Engineer: The target is a dinitrogenase iron-molybdenum cofactor protein from Candidatus Altarchaeota: MKIVVSTTNGGLEDSVCPVFGRCQRHTVIECSENEIKDTYVEDNPGFAAGGGAGIRAAQFIIDKQVDAVISGNFGPNAAAVLTQAGVKMILYQGLVKDAVEKYLDGKLNSVDAPTVDDHFGRGRHGFGGRRGQTSWR

The starting nanobody, numbered sequentially, is: EVQLQASGGGLVQAGGSLRLSCAASRSIAGLLMLGWYRQAPGKQRELVASILKGGRTHYPDSVKGRFAISRDNAENTVYLQMNSLKPEDTAVYYCNTVNRDLEIFWGQGTQVTVSS

A model of the two together, with the target as the first chain:
Amino acid sequence: MKIVVSTTNGGLEDSVCPVFGRCQRHTVIECSENEIKDTYVEDNPGFAAGGGAGIRAAQFIIDKQVDAVISGNFGPNAAAVLTQAGVKMILYQGLVKDAVEKYLDGKLNSVDAPTVDDHFGRGRHGFGGRRGQTSWR
Amino acid sequence: EVQLQASGGGLVQAGGSLRLSCAASRSIAGLLMLGWYRQAPGKQRELVASILKGGRTHYPDSVKGRFAISRDNAENTVYLQMNSLKPEDTAVYYCNTVNRDLEIFWGQGTQVTVSS
Repeated sequence: MKIVVSTTNGGLEDSVCPVFGRCQRHTVIECSENEIKDTYVEDNPGFAAGGGAGIRAAQFIIDKQVDAVISGNFGPNAAAVLTQAGVKMILYQGLVKDAVEKYLDGKLNSVDAPTVDDHFGRGRHGFGGRRGQTSWR
Repeated sequence: EVQLQASGGGLVQAGGSLRLSCAASRSIAGLLMLGWYRQAPGKQRELVASILKGGRTHYPDSVKGRFAISRDNAENTVYLQMNSLKPEDTAVYYCNTVNRDLEIFWGQGTQVTVSS
């Protein structure tokens, strides 16, 4: 099982980032049998992006086949994409280590994304299929 | 600017099966993921199936084991096989595509009605 925690500096002693995609690094935690087996830190590709930080962070999560993401909050567009990808989203404030231990103990619940239509980017709505391209920006 | 054409909806008795199709106007082979959603009257739209580029699928508990998403890259088509249908599955069903830039394109809905 692979868990990513949004973090500034990274590591188990760091704090969980308040908003997914907005902090400098991801702390990656690999678990088996409800135990932490490995922890490492990677740069968040969304941090330097300016616009679209949540999108680029979400793409990283999906490409790495992450099972759960822990952050203080998730923007609606990132939440929609992570939900479709089957990634659990966990809200937490506090230390990374505490968040992961509570999650492995079954004491934290995933949240569901709010319903999101296709209005991202250019203000387009509906289920027409005739619209032009929409983008995350 | 992918155009998506969903089809295959209709009226079916409880316990029956139905296969939905969603044809894309462009290649789906490079897309990040594809999905099926549904919306019943007075309810919010909900995800019922997704398939990622690597083949990993996801289903909510309400349909797990009964619904199966698949794709045919040669025909640019994504499918939803719905088995053991229940009246609670009655809804308008929508497909979408999500590309590598996380742009989302939606098809028009197709009505599925499951009678008791």

How does it sit?

Analyst: Every structure and outcome here is a computed prediction, with no lab measurement behind it. Binder Tyr37, Ser50 and Asn96 hydrogen-bond to target Gln84. Binder Leu32, Met33, Leu52 and Leu102 cover a hydrophobic patch of target Ile55, Ile62, Val81 and Ala85. Binder Arg56 and Arg100 form salt bridges with target Asp67 and Asp63, respectively.

Engineer: How does the E103Q candidate compare with the start?

Analyst: Its predicted affinity matches closely, so the starting design stays. The binder repositions, but neither side chain at this CDR3 position holds a target contact.

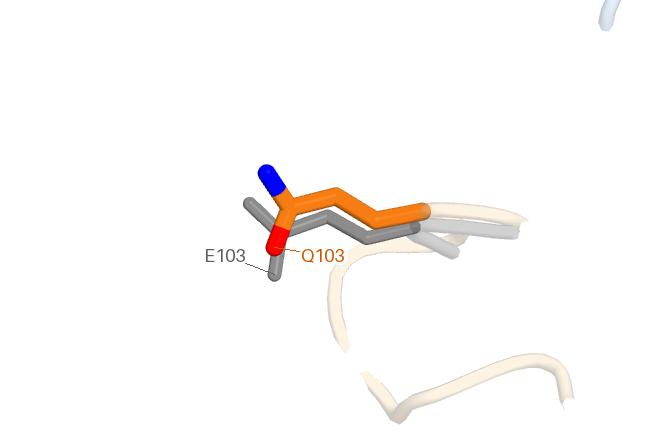
E103Q, with the old side chain (gray) overlaid on the new (orange) in the new pose, and no target residue (blue in other close-ups) within range. Here and below, any dashes link polar atoms that lie close in one sampled model; a bond that most other predictions lack is treated as absent in the text.

Engineer: Is I104V an improvement or a regression?

Analyst: A predicted improvement, making it the best design so far. In CDR3, isoleucine only grazes target Val81, whereas valine rests against target Phe120 and Gly121. Framework Tyr37 and Arg45 of the binder also gain contact with target Val116. The smaller side chain may let the binder settle against this loop.

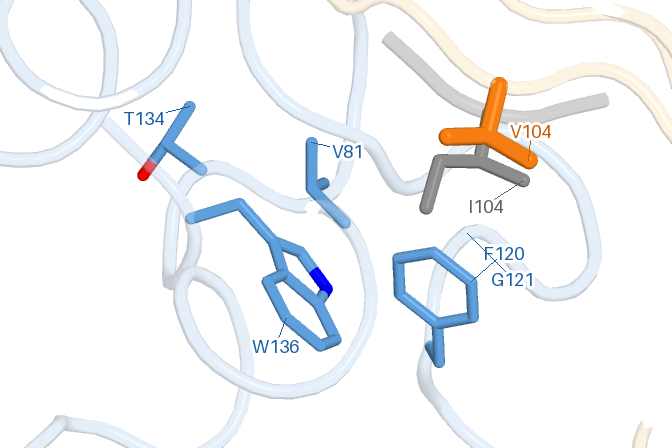
I104V with target Val81, Phe120 and Gly121.

Engineer: Is N96H likely to hurt the interaction?

Analyst: Yes, it is predicted to hurt badly. The CDR3 asparagine hydrogen-bonds to target Gln84; with histidine, the binder cannot be reliably placed. The ring may be too bulky there.

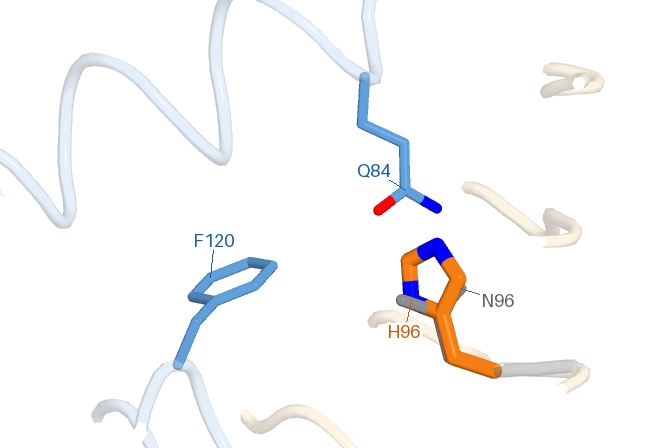
N96H overlaid on the earlier pose, with target Gln84 and Phe120.

Engineer: How does M33I compare with the best design so far?

Analyst: It falls far short in predicted affinity. In CDR1, methionine touches target Val81, Gln84 and Ala85. The shorter, branched isoleucine loses Val81, which may leave a hydrophobic gap.

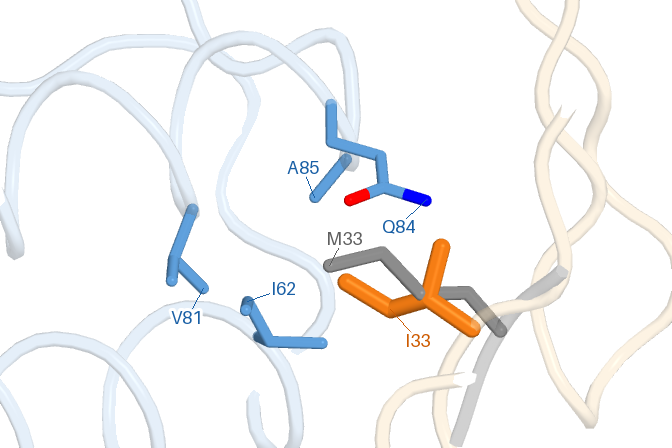
M33I with target Ile62, Val81, Gln84 and Ala85.

Engineer: Is G35P a gain or a regression?

Analyst: A large predicted regression. This CDR1 glycine lies just beside target Gln84, and proline leaves no dependable binding arrangement. Its ring could distort the backbone or crowd the glutamine.

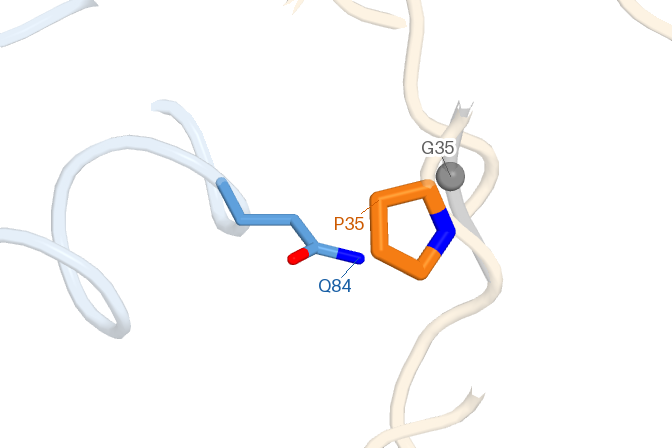
G35P overlaid on the earlier pose, with target Gln84.

Engineer: Would G35D hurt?

Analyst: Yes, severely, by prediction. Again the binder's placement is uncertain. Both substitutions add bulk where glycine has no side chain, suggesting little room beside target Gln84.

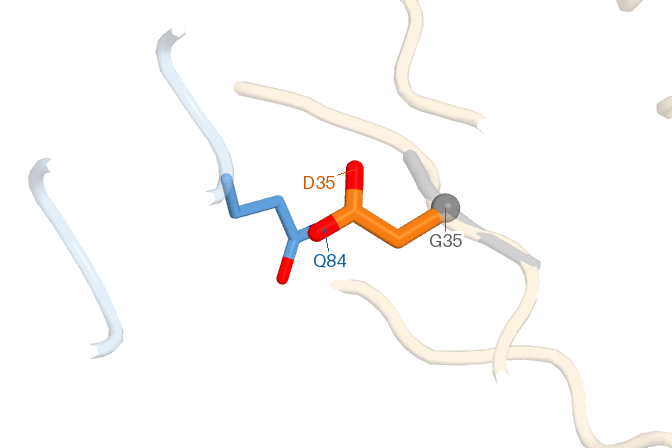
G35D overlaid on the earlier pose, with target Gln84.

Engineer: How does a candidate combining L34H, H58N and D101N compare?

Analyst: It is predicted to outperform the best design so far, and all three carry forward. Binder residue 34 still only brushes target Gln84. In CDR2, Asn58 keeps contact with target Gly86 but loses histidine's packing and hydrogen bond with target Ala85. Binder Asn101 still skims target Ile55, and now Gly126 and Phe127 too. As the binder moves, its Arg56 gains packing and a hydrogen bond with target Gln65. No single substitution can take the credit.

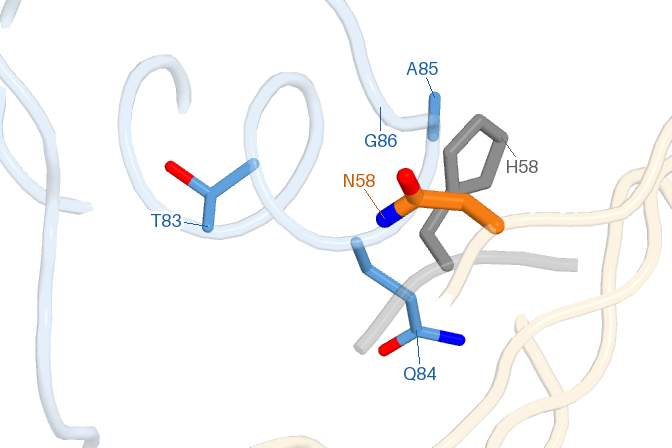
H58N with target Thr83, Gln84, Ala85 and Gly86.

Engineer: Is L52I a step forward or back?

Analyst: A predicted step forward, and it is kept. Both CDR2 side chains touch target Ile62 and Ala85, but isoleucine adds Gln65, while binder Arg56 gains a hydrogen bond to the backbone of target Val66. Branching nearer the backbone seems to suit this surface.

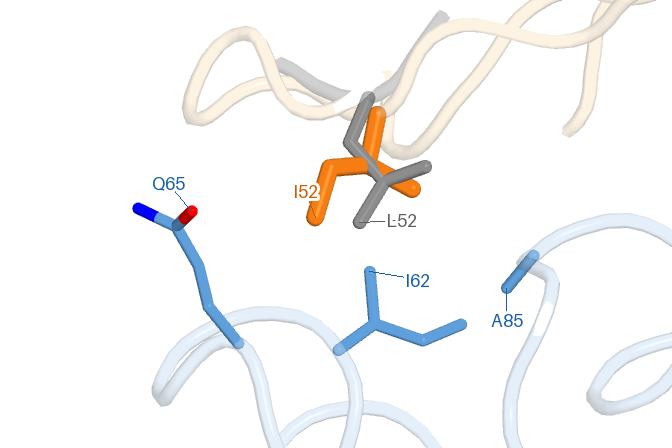
L52I with target Ile62, Gln65 and Ala85.

Engineer: Are I52A, N101D and V104I together likely to hurt?

Analyst: Yes, weaker binding is expected. Binder Ala52 gives up target Gln65 and Ala85 and scarcely reaches Ile62. Binder Ile104 loses target Phe120, while residue 101 stays marginal. Binder Met33 and Trp106 also lose contacts. Reduced packing is a plausible cause, though the substitutions' effects cannot be separated.

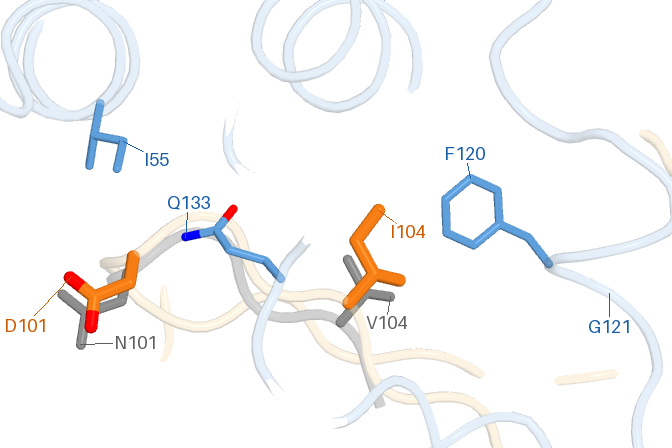
V104I and N101D with target Ile55, Phe120, Gly121 and Gln133.

Engineer: How does the combination of S50Y, G54L and N96H fare?

Analyst: It falls far short in the prediction. Binder Ser50 and Asn96 hydrogen-bond to target Gln84, and binder Gly54 lies near target Gln65. With all three enlarged, no reliable complex emerges. N96H alone does that in an earlier design, so the other two cannot be judged.

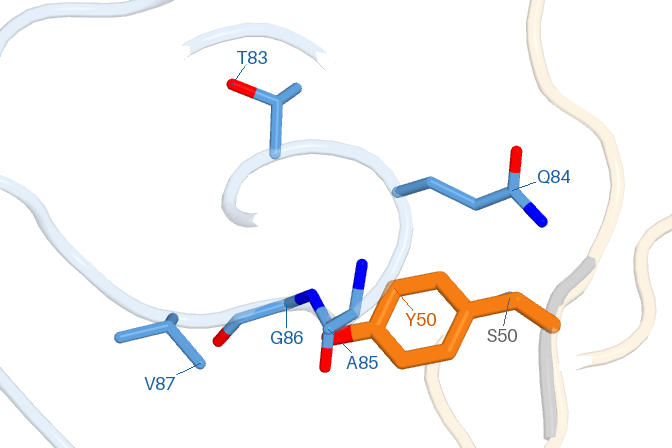
S50Y overlaid on the earlier pose, with target Thr83 through Val87.

Engineer: Is M33L an improvement or a regression?

Analyst: Neither; predicted binding is on par, and methionine stays. Leucine keeps target Gln84 and Ala85 but loses Ile62 and Val81. Binder Val98 now meets target Val81, perhaps compensating.

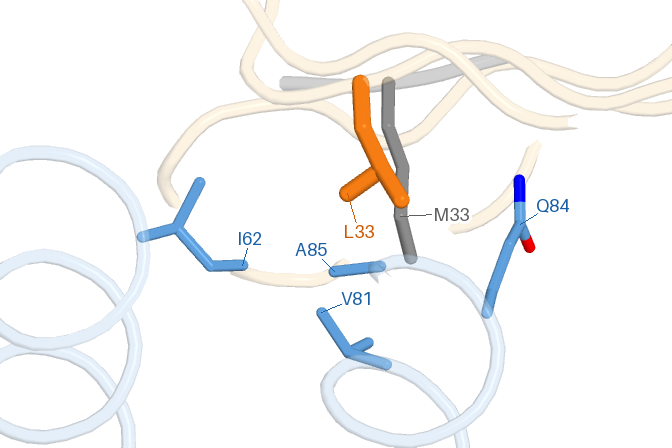
M33L with target Ile62, Val81, Gln84 and Ala85.

Engineer: Would L31E hurt the interaction?

Analyst: No, it is expected to stay about the same, and leucine is retained. Neither side chain at this CDR1 position steadily touches the target, which probably explains why a charge is tolerated.

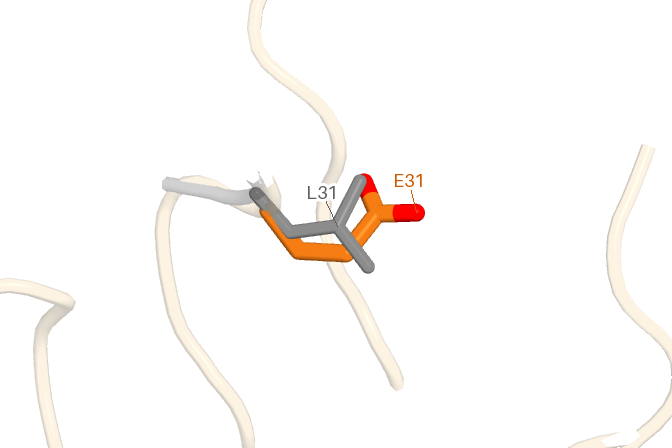
L31E, with no target residue near enough to draw.

Engineer: How does M33V compare?

Analyst: Its predicted affinity closely matches the best design so far, which stands. Valine keeps target Gln84 and Ala85 but loses Ile62 and Val81, and binder Val104 and Trp106 lose contacts with the target loop. Binder Val98 again covers target Val81. That replacement contact is not seen with M33I, made in an earlier design, which may explain the difference.

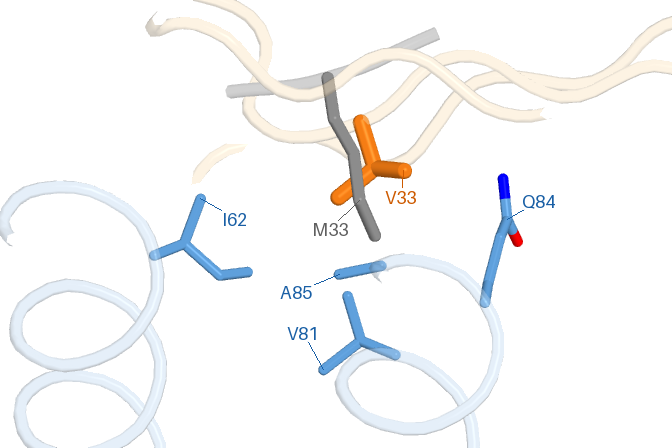
M33V with target Ile62, Val81, Gln84 and Ala85.

Engineer: Is L102R a gain or a regression?

Analyst: A large predicted regression. The CDR3 leucine nestles against target Ile55, Ala58 and Val81. Arginine keeps Ile55 and reaches target Trp136, but abandons the other two and lies against the target's own Arg56. The binder also loses contacts with target Gln65. Charge repulsion and lost hydrophobic packing probably outweigh the new contacts.

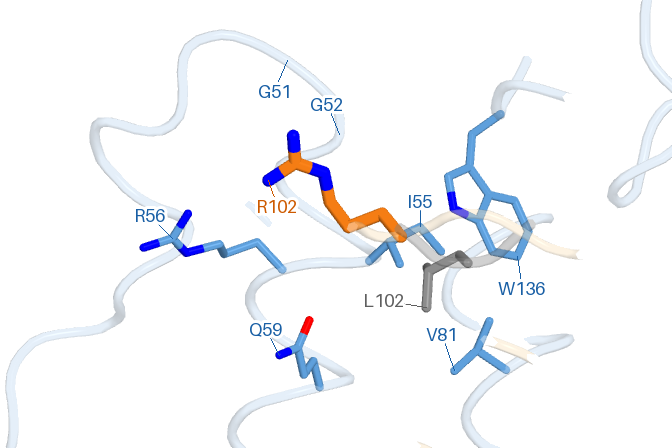
L102R with target Ile55, Arg56, Val81 and Trp136.

Engineer: Is S50N likely to hurt?

Analyst: Yes, predicted binding drops sharply. Asparagine keeps the CDR2 serine's hydrogen bond to the backbone of target Gln84 and even adds another to that residue. But the binder shifts, and its Met33, Leu102 and Trp106 each lose an interaction. Fitting the larger side chain may cost more than the new bond returns.

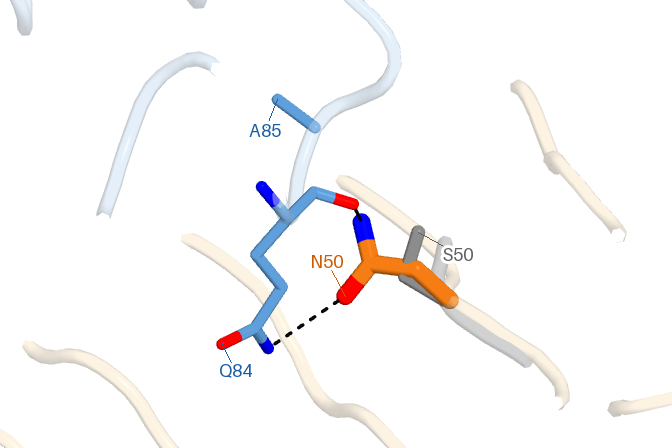
S50N with target Gln84 and Ala85.

Engineer: How does S50R compare?

Analyst: It is predicted to fall far short. Serine fits snugly against target Gln84, whereas arginine leaves the binder without a credible placement. As with asparagine, size is the likely problem.

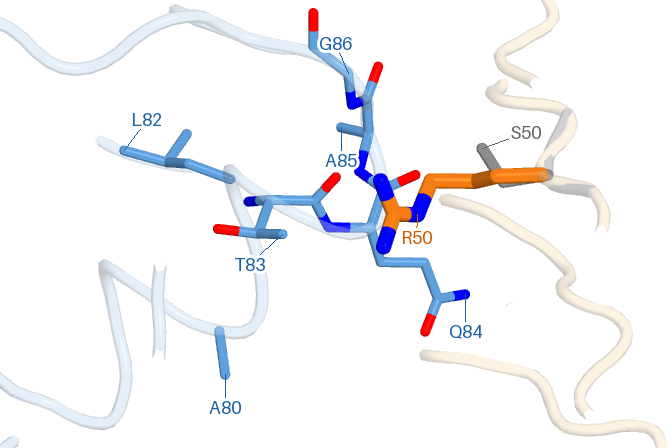
S50R overlaid on the earlier pose, with target Ala80 and Leu82 through Gly86.

Engineer: Which design is best overall?

Analyst: The one carrying L34H, L52I, H58N, D101N and I104V, with a confidently modelled interface and far better predicted binding than the start: EVQLQASGGGLVQAGGSLRLSCAASRSIAGLLMHGWYRQAPGKQRELVASIIKGGRTNYPDSVKGRFAISRDNAENTVYLQMNSLKPEDTAVYYCNTVNRNLEVFWGQGTQVTVSS

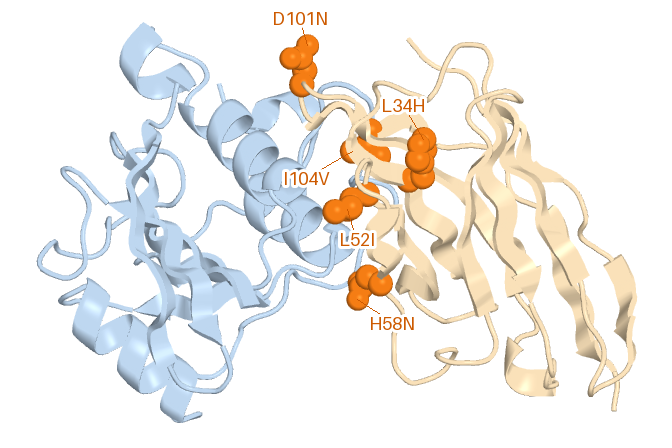
The final complex, with the target pale blue, the binder pale orange and the substituted side chains as orange spheres.

Engineer: What does this target want from a binder?

Analyst: The predictions favor a close-fitting pocket for target Gln84, with hydrogen bonds from binder Tyr37, Ser50 and Asn96, and Gly35 leaving room. They favor hydrophobic side chains over the target's helices: binder Leu32, Ile52, Leu102 and Met33, where leucine or valine also serves. Binder Val104 and Trp106 meet the loop at target Phe120, while binder Arg56 and Arg100 pair with target Asp67 and Asp63. On the binder, they argue against added bulk at 35, 50 or 96, isoleucine at 33, and arginine at 102.